Researcher: The target is a bacterial DUF3850 domain-containing protein: MIHQLKVLPDYYQAVIDRRKTFEIRKNDRDFQVGDLVILKEFDGAEFTKRNAKAQITYICDYAQSEDYVVFSIKLIEIGSGRECQNVLT

The starting antibody Fv is: VH: EVQLVESGGGLVQPGGSLRLSCAASEFTIDDYGMSWVRQAPGKGLEWVSVILEFDFTFYADSVKGRFTISRDSSKNTLYLQMNSLRAEDTAVYYCARGEGWTNFDYWGQGTLVTVSS VL: DIQMTQPPSPLFASVGDRVTITCRASQSVRNNLAWYQQKPGKAPKLLIYKASTLQSGVPSRFSGSGSETEFTLTISSLQPDDFATYYCQQTLFLPVTFGQGTKVEIK

Modeller: Every structure and binding effect here is computed, not measured.

Researcher: Numbering each chain sequentially, heavy-chain Phe56 rests against target Ile2, Gln4 and Ile38. Weaker or stronger with phenylalanine 56 to tyrosine?

Modeller: Neither, as predicted, so the start remains the running best. Tyrosine keeps target Ile2 and Ile38, though not Gln4, suggesting that either ring can cover these nonpolar side chains.

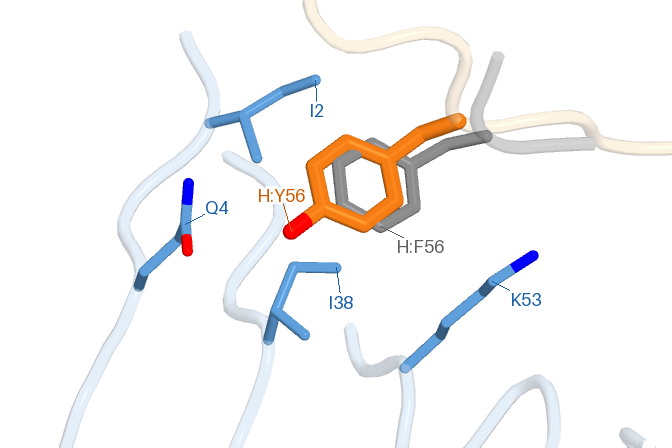
Heavy-chain phenylalanine 56 (gray) to tyrosine (orange), with target Ile2, Gln4 and Ile38 (blue). Each close-up shows one of several predicted models, with close polar atoms joined by dashes; the text follows the consensus of the predictions, so the two can differ.

Researcher: Light-chain Leu94 touches target Leu36, and its backbone hydrogen-bonds to target Gln55. Which way, if any, does leucine 94 to proline move binding?

Modeller: Sharply downward in the prediction, with no reliable bound arrangement. Proline lacks an amide hydrogen and constrains the backbone, which may disrupt that bond.

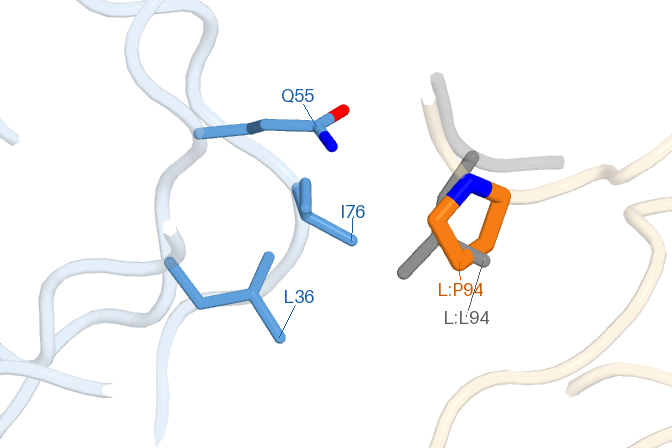
Light-chain leucine 94 to proline, overlaid on the earlier pose, with target Leu36 and Gln55.

Researcher: Heavy-chain Trp101 lies against target Leu36. Where does tryptophan 101 to arginine stand relative to the running best?

Modeller: Far behind in predicted binding. No dependable pose emerges, and the old contact alone doesn't explain why.

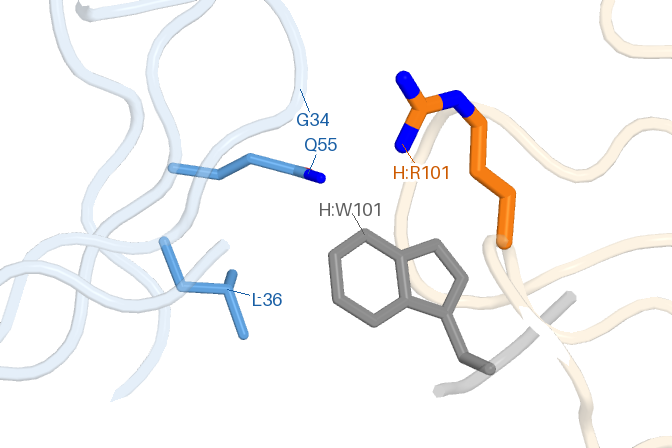
Heavy-chain tryptophan 101 to arginine, overlaid on the earlier pose, with target Leu36.

Researcher: Heavy-chain Phe56 covers target Ile2, Gln4 and Ile38, while light-chain Pro95 grazes target Lys74. Weaker or stronger with phenylalanine 56 to valine plus proline 95 to arginine?

Modeller: Much weaker, by prediction, with no trustworthy pose. Losing the ring or loosening the light-chain loop could be responsible.

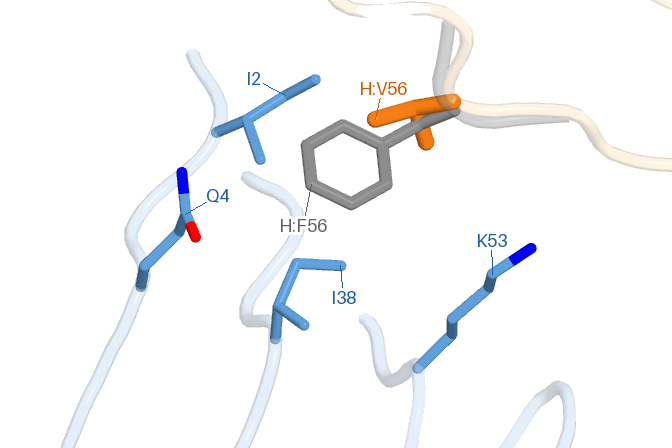
Heavy-chain phenylalanine 56 to valine, overlaid on the earlier pose, with target Ile2, Gln4 and Ile38.

Researcher: Heavy-chain Thr57 makes a backbone hydrogen bond to target Lys53, and heavy-chain Trp101 meets target Leu36. Which way does binding go with threonine 57 to glutamate plus tryptophan 101 to glutamine?

Modeller: Steeply downward, as computed. The binder cannot be placed confidently, and this step doesn't separate the two replacements.

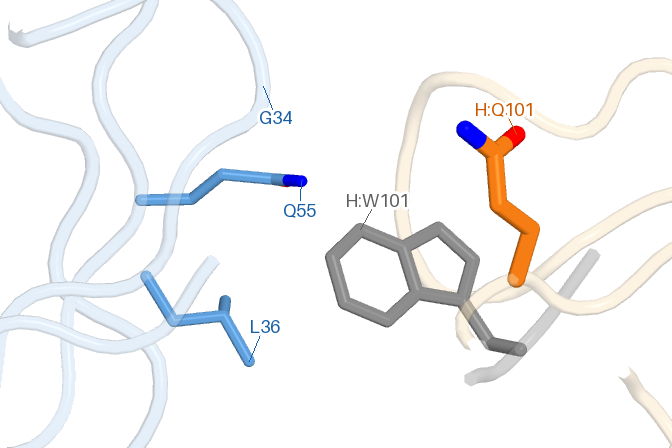
Heavy-chain tryptophan 101 to glutamine, overlaid on the earlier pose, with target Leu36.

Researcher: Heavy-chain Phe58 sits against target Leu36, Lys53 and Ile76. Where does phenylalanine 58 to tyrosine stand?

Modeller: Far behind in modelled binding, without a reliable pose. The two aliphatic residues and the lysine's hydrocarbon stem probably form a snug site that accommodates an added hydroxyl poorly.

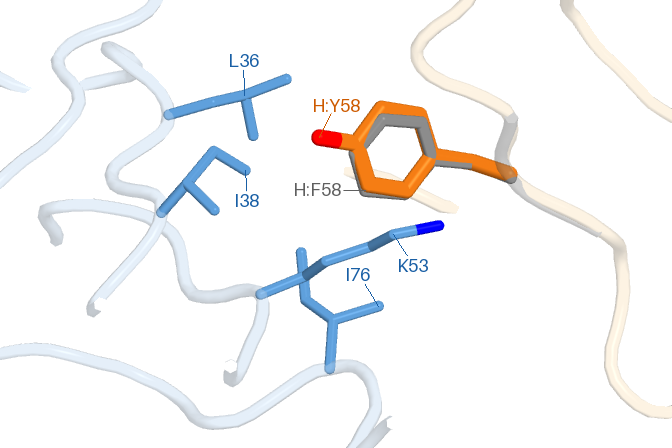
Heavy-chain phenylalanine 58 to tyrosine, overlaid on the earlier pose, with target Leu36, Lys53 and Ile76.

Researcher: Take heavy-chain phenylalanine 56 to tyrosine, heavy-chain threonine 102 to phenylalanine and light-chain asparagine 32 to glutamine. Only Phe56 has steady target contacts, with Ile2, Gln4 and Ile38. Weaker or stronger?

Modeller: Stronger, as predicted, and this becomes the running best. Tyr56 touches target Ile2 and Ile38, while the other two still lack steady contacts. Heavy-chain Trp101 gains target Met1 and Ile2, and light-chain Phe93 loses target Gln55. Since tyrosine alone is neutral, the other replacements may help indirectly, perhaps by shifting the loops.

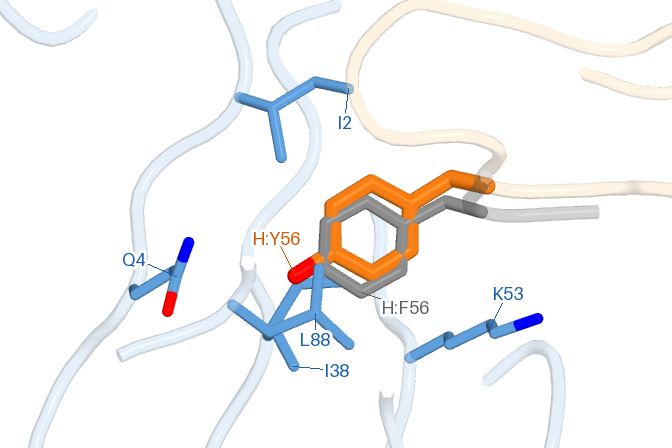
Heavy-chain phenylalanine 56 to tyrosine, with target Ile2, Gln4 and Ile38.

Researcher: In what direction does heavy-chain phenylalanine 58 to leucine move binding, given the ring's contacts with target Leu36, Lys53 and Ile76?

Modeller: Downward, in the prediction. Leucine only brushes target Lys53 and Ile76, probably underfilling the site. Light-chain Asp1 gains a salt bridge to target Lys74 and light-chain Leu94 settles against target Gln55, without making up the loss.

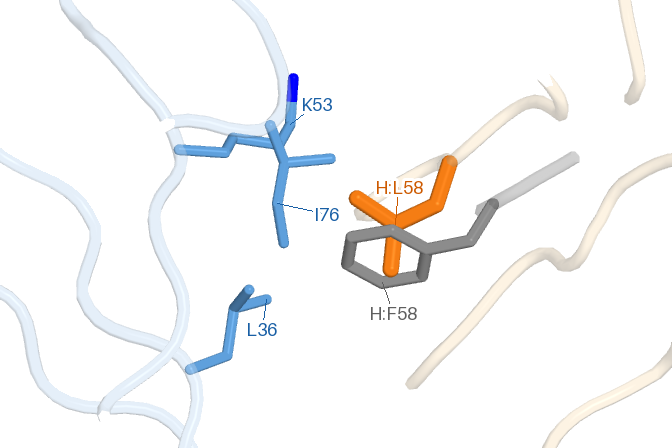
Heavy-chain phenylalanine 58 to leucine, with target Leu36, Lys53 and Ile76.

Researcher: Light-chain Leu92 contacts target Val33, with a backbone hydrogen bond to target Gln55. Where does leucine 92 to asparagine stand?

Modeller: Far behind the running best in computed binding, with no convincing pose. A polar amide is probably a poor partner for valine's methyl groups.

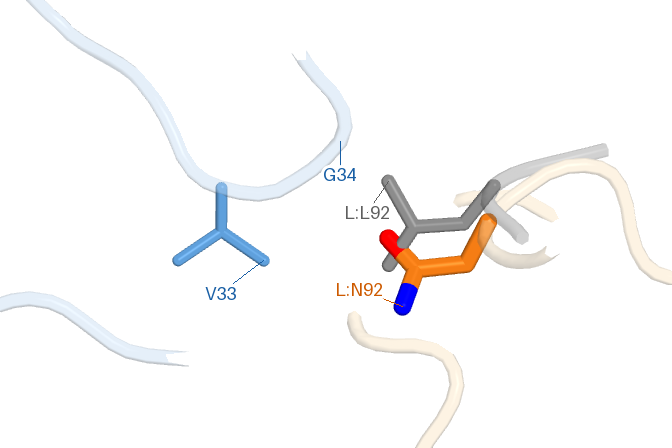
Light-chain leucine 92 to asparagine, overlaid on the earlier pose, with target Val33 and Gly34.

Researcher: Heavy-chain Phe54 has no steady target contact, while heavy-chain Trp101 touches target Met1, Ile2 and Leu36. Weaker or stronger with phenylalanine 54 to leucine plus tryptophan 101 to lysine?

Modeller: Predicted stronger, so both enter the running best. Leu54 just grazes target Gln4, and Lys101 target Met1. These contacts don't explain the gain, and neither replacement can be credited alone. Tryptophan is evidently dispensable here, despite arginine's poor showing in the starting design.

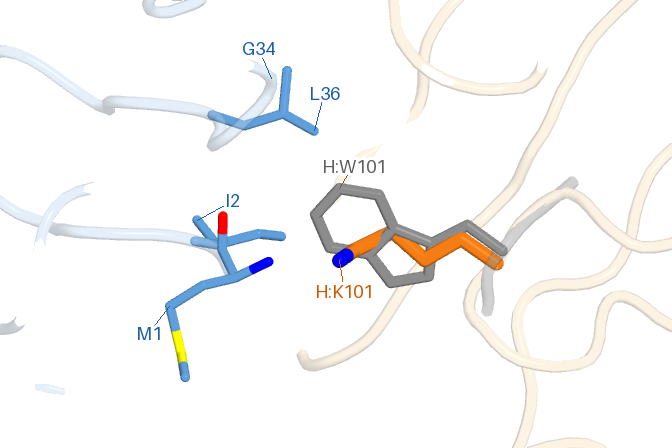
Heavy-chain tryptophan 101 to lysine, with target Met1, Ile2 and Leu36.

Researcher: Heavy-chain Leu54 now skims target Gln4. Which way does leucine 54 to glutamine move binding?

Modeller: Predicted binding stays about put, and leucine is kept. Glutamine touches the same residue just as lightly, so polarity seems to matter little at this edge.

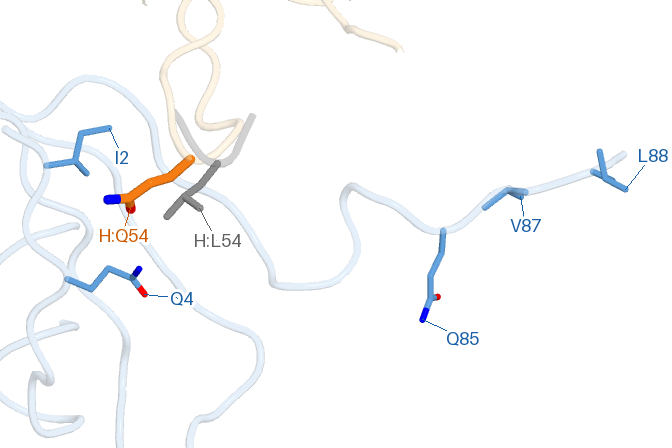
Heavy-chain leucine 54 to glutamine, with target Ile2 and Gln4.

Researcher: Light-chain Arg30 leans on target Val33. Where does arginine 30 to glutamine stand?

Modeller: Ahead in predicted binding, making it the running best. Glutamine scarcely reaches target Val33. Removing a long, charged side chain beside a nonpolar residue may help, though the contacts don't establish that.

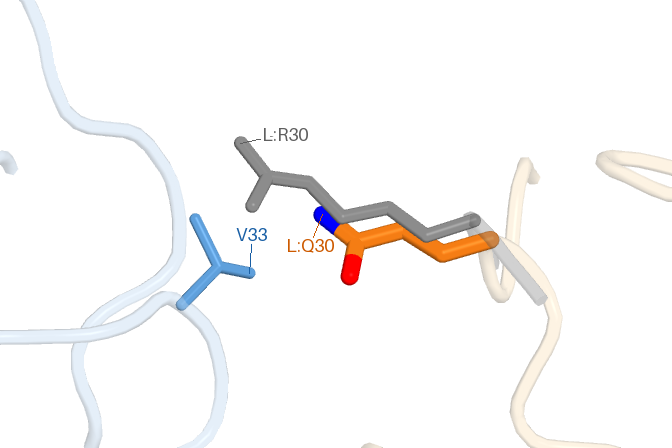
Light-chain arginine 30 to glutamine, with target Val33.

Researcher: Heavy-chain Tyr56 now covers target Ile2, Gln4 and Ile38 and hydrogen-bonds to that glutamine. The backbone of heavy-chain Thr57 bonds to target Lys53. Weaker or stronger with tyrosine 56 to phenylalanine plus threonine 57 to isoleucine?

Modeller: Weaker, as modelled. The ring contacts and backbone bond persist, but the bond to target Gln4 goes, and heavy-chain Glu53 loses target Ile2. The hydroxyl may be useful in this background, or isoleucine may be the cost.

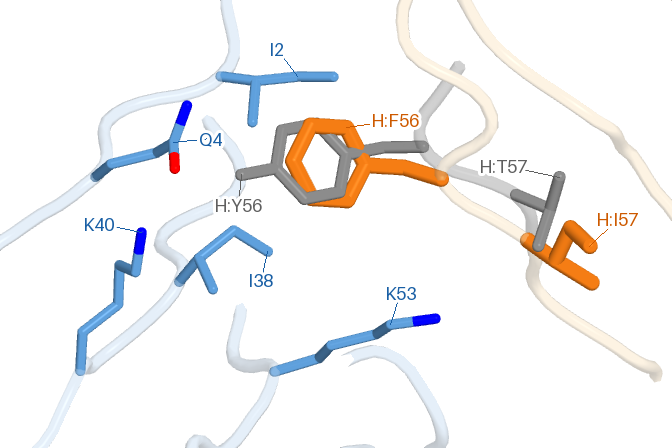
Heavy-chain tyrosine 56 to phenylalanine and threonine 57 to isoleucine, with target Ile2, Gln4, Ile38 and Lys53.

Researcher: Heavy-chain Phe58 meets target Leu36, Lys53 and Ile76. Light-chain Leu92 touches target Val33 and Gly34, light-chain Leu94 touches target Leu36, and both backbones bond to target Gln55. Which way does binding go with phenylalanine 58 to isoleucine, leucine 92 to histidine and leucine 94 to proline?

Modeller: Far downward, by prediction, with no dependable pose. The proline might suffice, given its earlier effect alone, but all three alter nonpolar contacts.

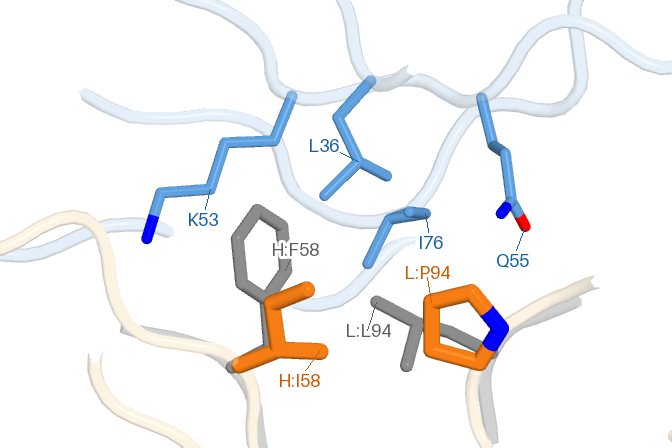
Light-chain leucine 94 to proline and heavy-chain phenylalanine 58 to isoleucine, overlaid on the earlier pose, with target Leu36, Lys53, Gln55 and Ile76.

Researcher: Heavy-chain Glu53 touches target Ile2, heavy-chain Phe58 occupies its usual site, and light-chain Phe93 spans target Val33, Gln55 and Thr57. Where does the variant with glutamate 53 to tyrosine, phenylalanine 58 to isoleucine and phenylalanine 93 to threonine stand?

Modeller: Far behind in computed binding, and its placement is uncertain. Removing two interface rings is a plausible cause, though no replacement is isolated.

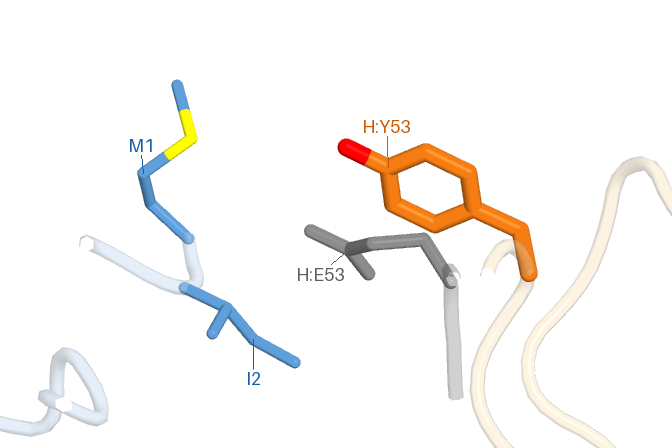
Heavy-chain glutamate 53 to tyrosine, overlaid on the earlier pose, with target Met1 and Ile2.

Researcher: Heavy-chain Leu54 still brushes target Gln4. Weaker or stronger with leucine 54 to glutamate?

Modeller: Neither, as predicted, so leucine stays. Glutamate hydrogen-bonds to target Gln4, but at the edge such a bond may merely replace one with water.

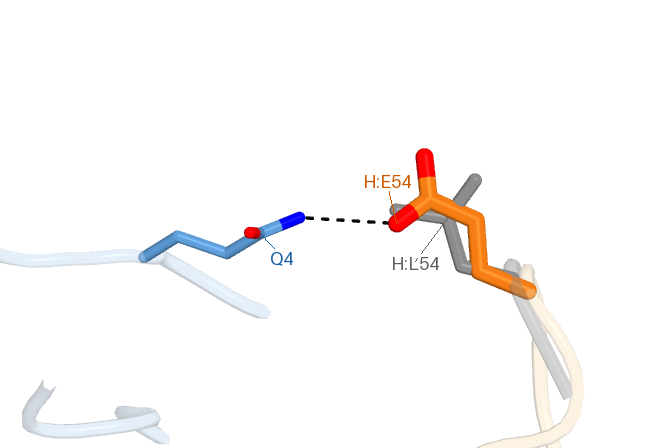
Heavy-chain leucine 54 to glutamate, with target Gln4.

Researcher: Heavy-chain Phe58 still contacts target Leu36, Lys53 and Ile76. Which way does phenylalanine 58 to leucine move binding from this running best?

Modeller: Downward again, as computed. Leucine retains only target Leu36. Light-chain Leu94 gains contact with target Gln55 and a backbone hydrogen bond to target Lys74, while light-chain Leu92 loses target Gly34. The smaller side chain apparently cannot span the site.

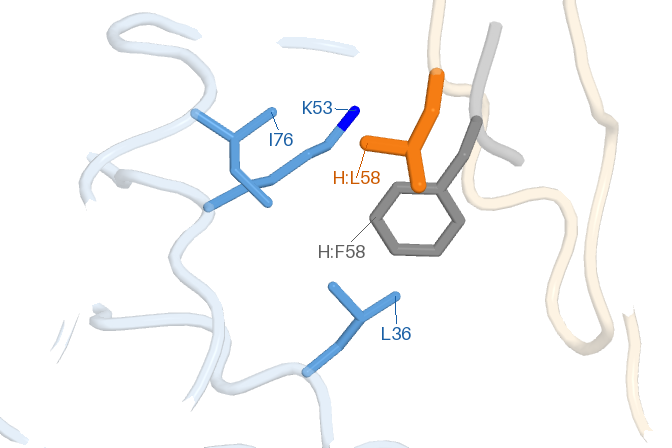
Heavy-chain phenylalanine 58 to leucine, with target Leu36, Lys53 and Ile76.

Researcher: Heavy-chain Leu52 and Glu53 both touch target Ile2, and heavy-chain Phe58 has those same partners. Where does the variant with leucine 52 to tyrosine, glutamate 53 to isoleucine and phenylalanine 58 to tryptophan stand?

Modeller: Far behind in predicted binding. Tyr52 keeps target Ile2, Ile53 hardly reaches it, and Trp58 retains target Leu36, Lys53 and Ile76. The contacts explain little, though the larger rings may fit awkwardly.

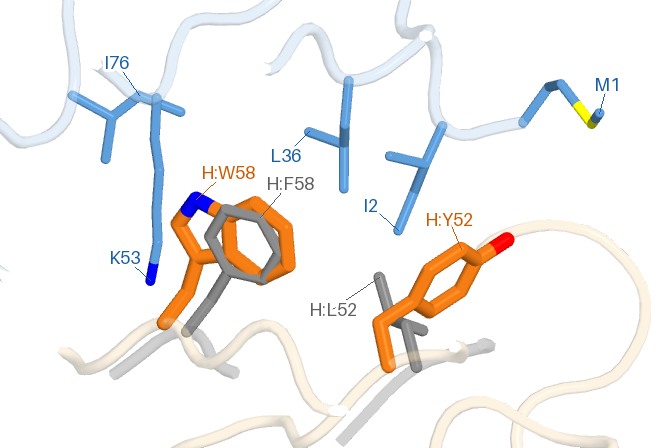
Heavy-chain phenylalanine 58 to tryptophan and leucine 52 to tyrosine, with target Ile2, Leu36, Lys53 and Ile76.

Researcher: Which design is best overall?

Modeller: This one: VH: EVQLVESGGGLVQPGGSLRLSCAASEFTIDDYGMSWVRQAPGKGLEWVSVILELDYTFYADSVKGRFTISRDSSKNTLYLQMNSLRAEDTAVYYCARGEGKFNFDYWGQGTLVTVSS VL: DIQMTQPPSPLFASVGDRVTITCRASQSVQNQLAWYQQKPGKAPKLLIYKASTLQSGVPSRFSGSGSETEFTLTISSLQPDDFATYYCQQTLFLPVTFGQGTKVEIK

It carries heavy-chain Leu54, Tyr56, Lys101 and Phe102, and light-chain Gln30 and Gln32. It is predicted to bind far better than the start, with moderate confidence in the interface.

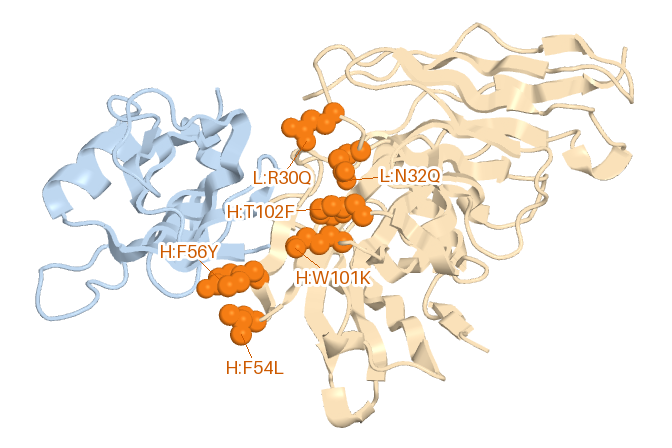
The final complex, with the target pale blue, the binder pale orange and side chains that differ from the start as orange spheres.

Researcher: What does this target want from a binder?

Modeller: The predictions favor nonpolar packing across its strands, supported by backbone hydrogen bonds. On the heavy-chain side, that means phenylalanine at 58 against target Leu36, Lys53 and Ile76, and a ring at 56 over target Ile2 and Ile38, where tyrosine can also bond to target Gln4. Heavy-chain Leu52 and Glu53 cover target Ile2, and the backbone of heavy-chain Thr57 holds target Lys53. Light-chain Leu92, Phe93 and Leu94 supply hydrophobic side chains for target Val33, Thr57 and Leu36, with both leucine backbones bonding to target Gln55.

They also favor glutamine over arginine at light-chain 30, and tolerate varied side chains at heavy-chain 54. They disfavor tyrosine or leucine at heavy-chain 58, asparagine at light-chain 92, proline at light-chain 94 and, at least in the starting design, arginine at heavy-chain 101.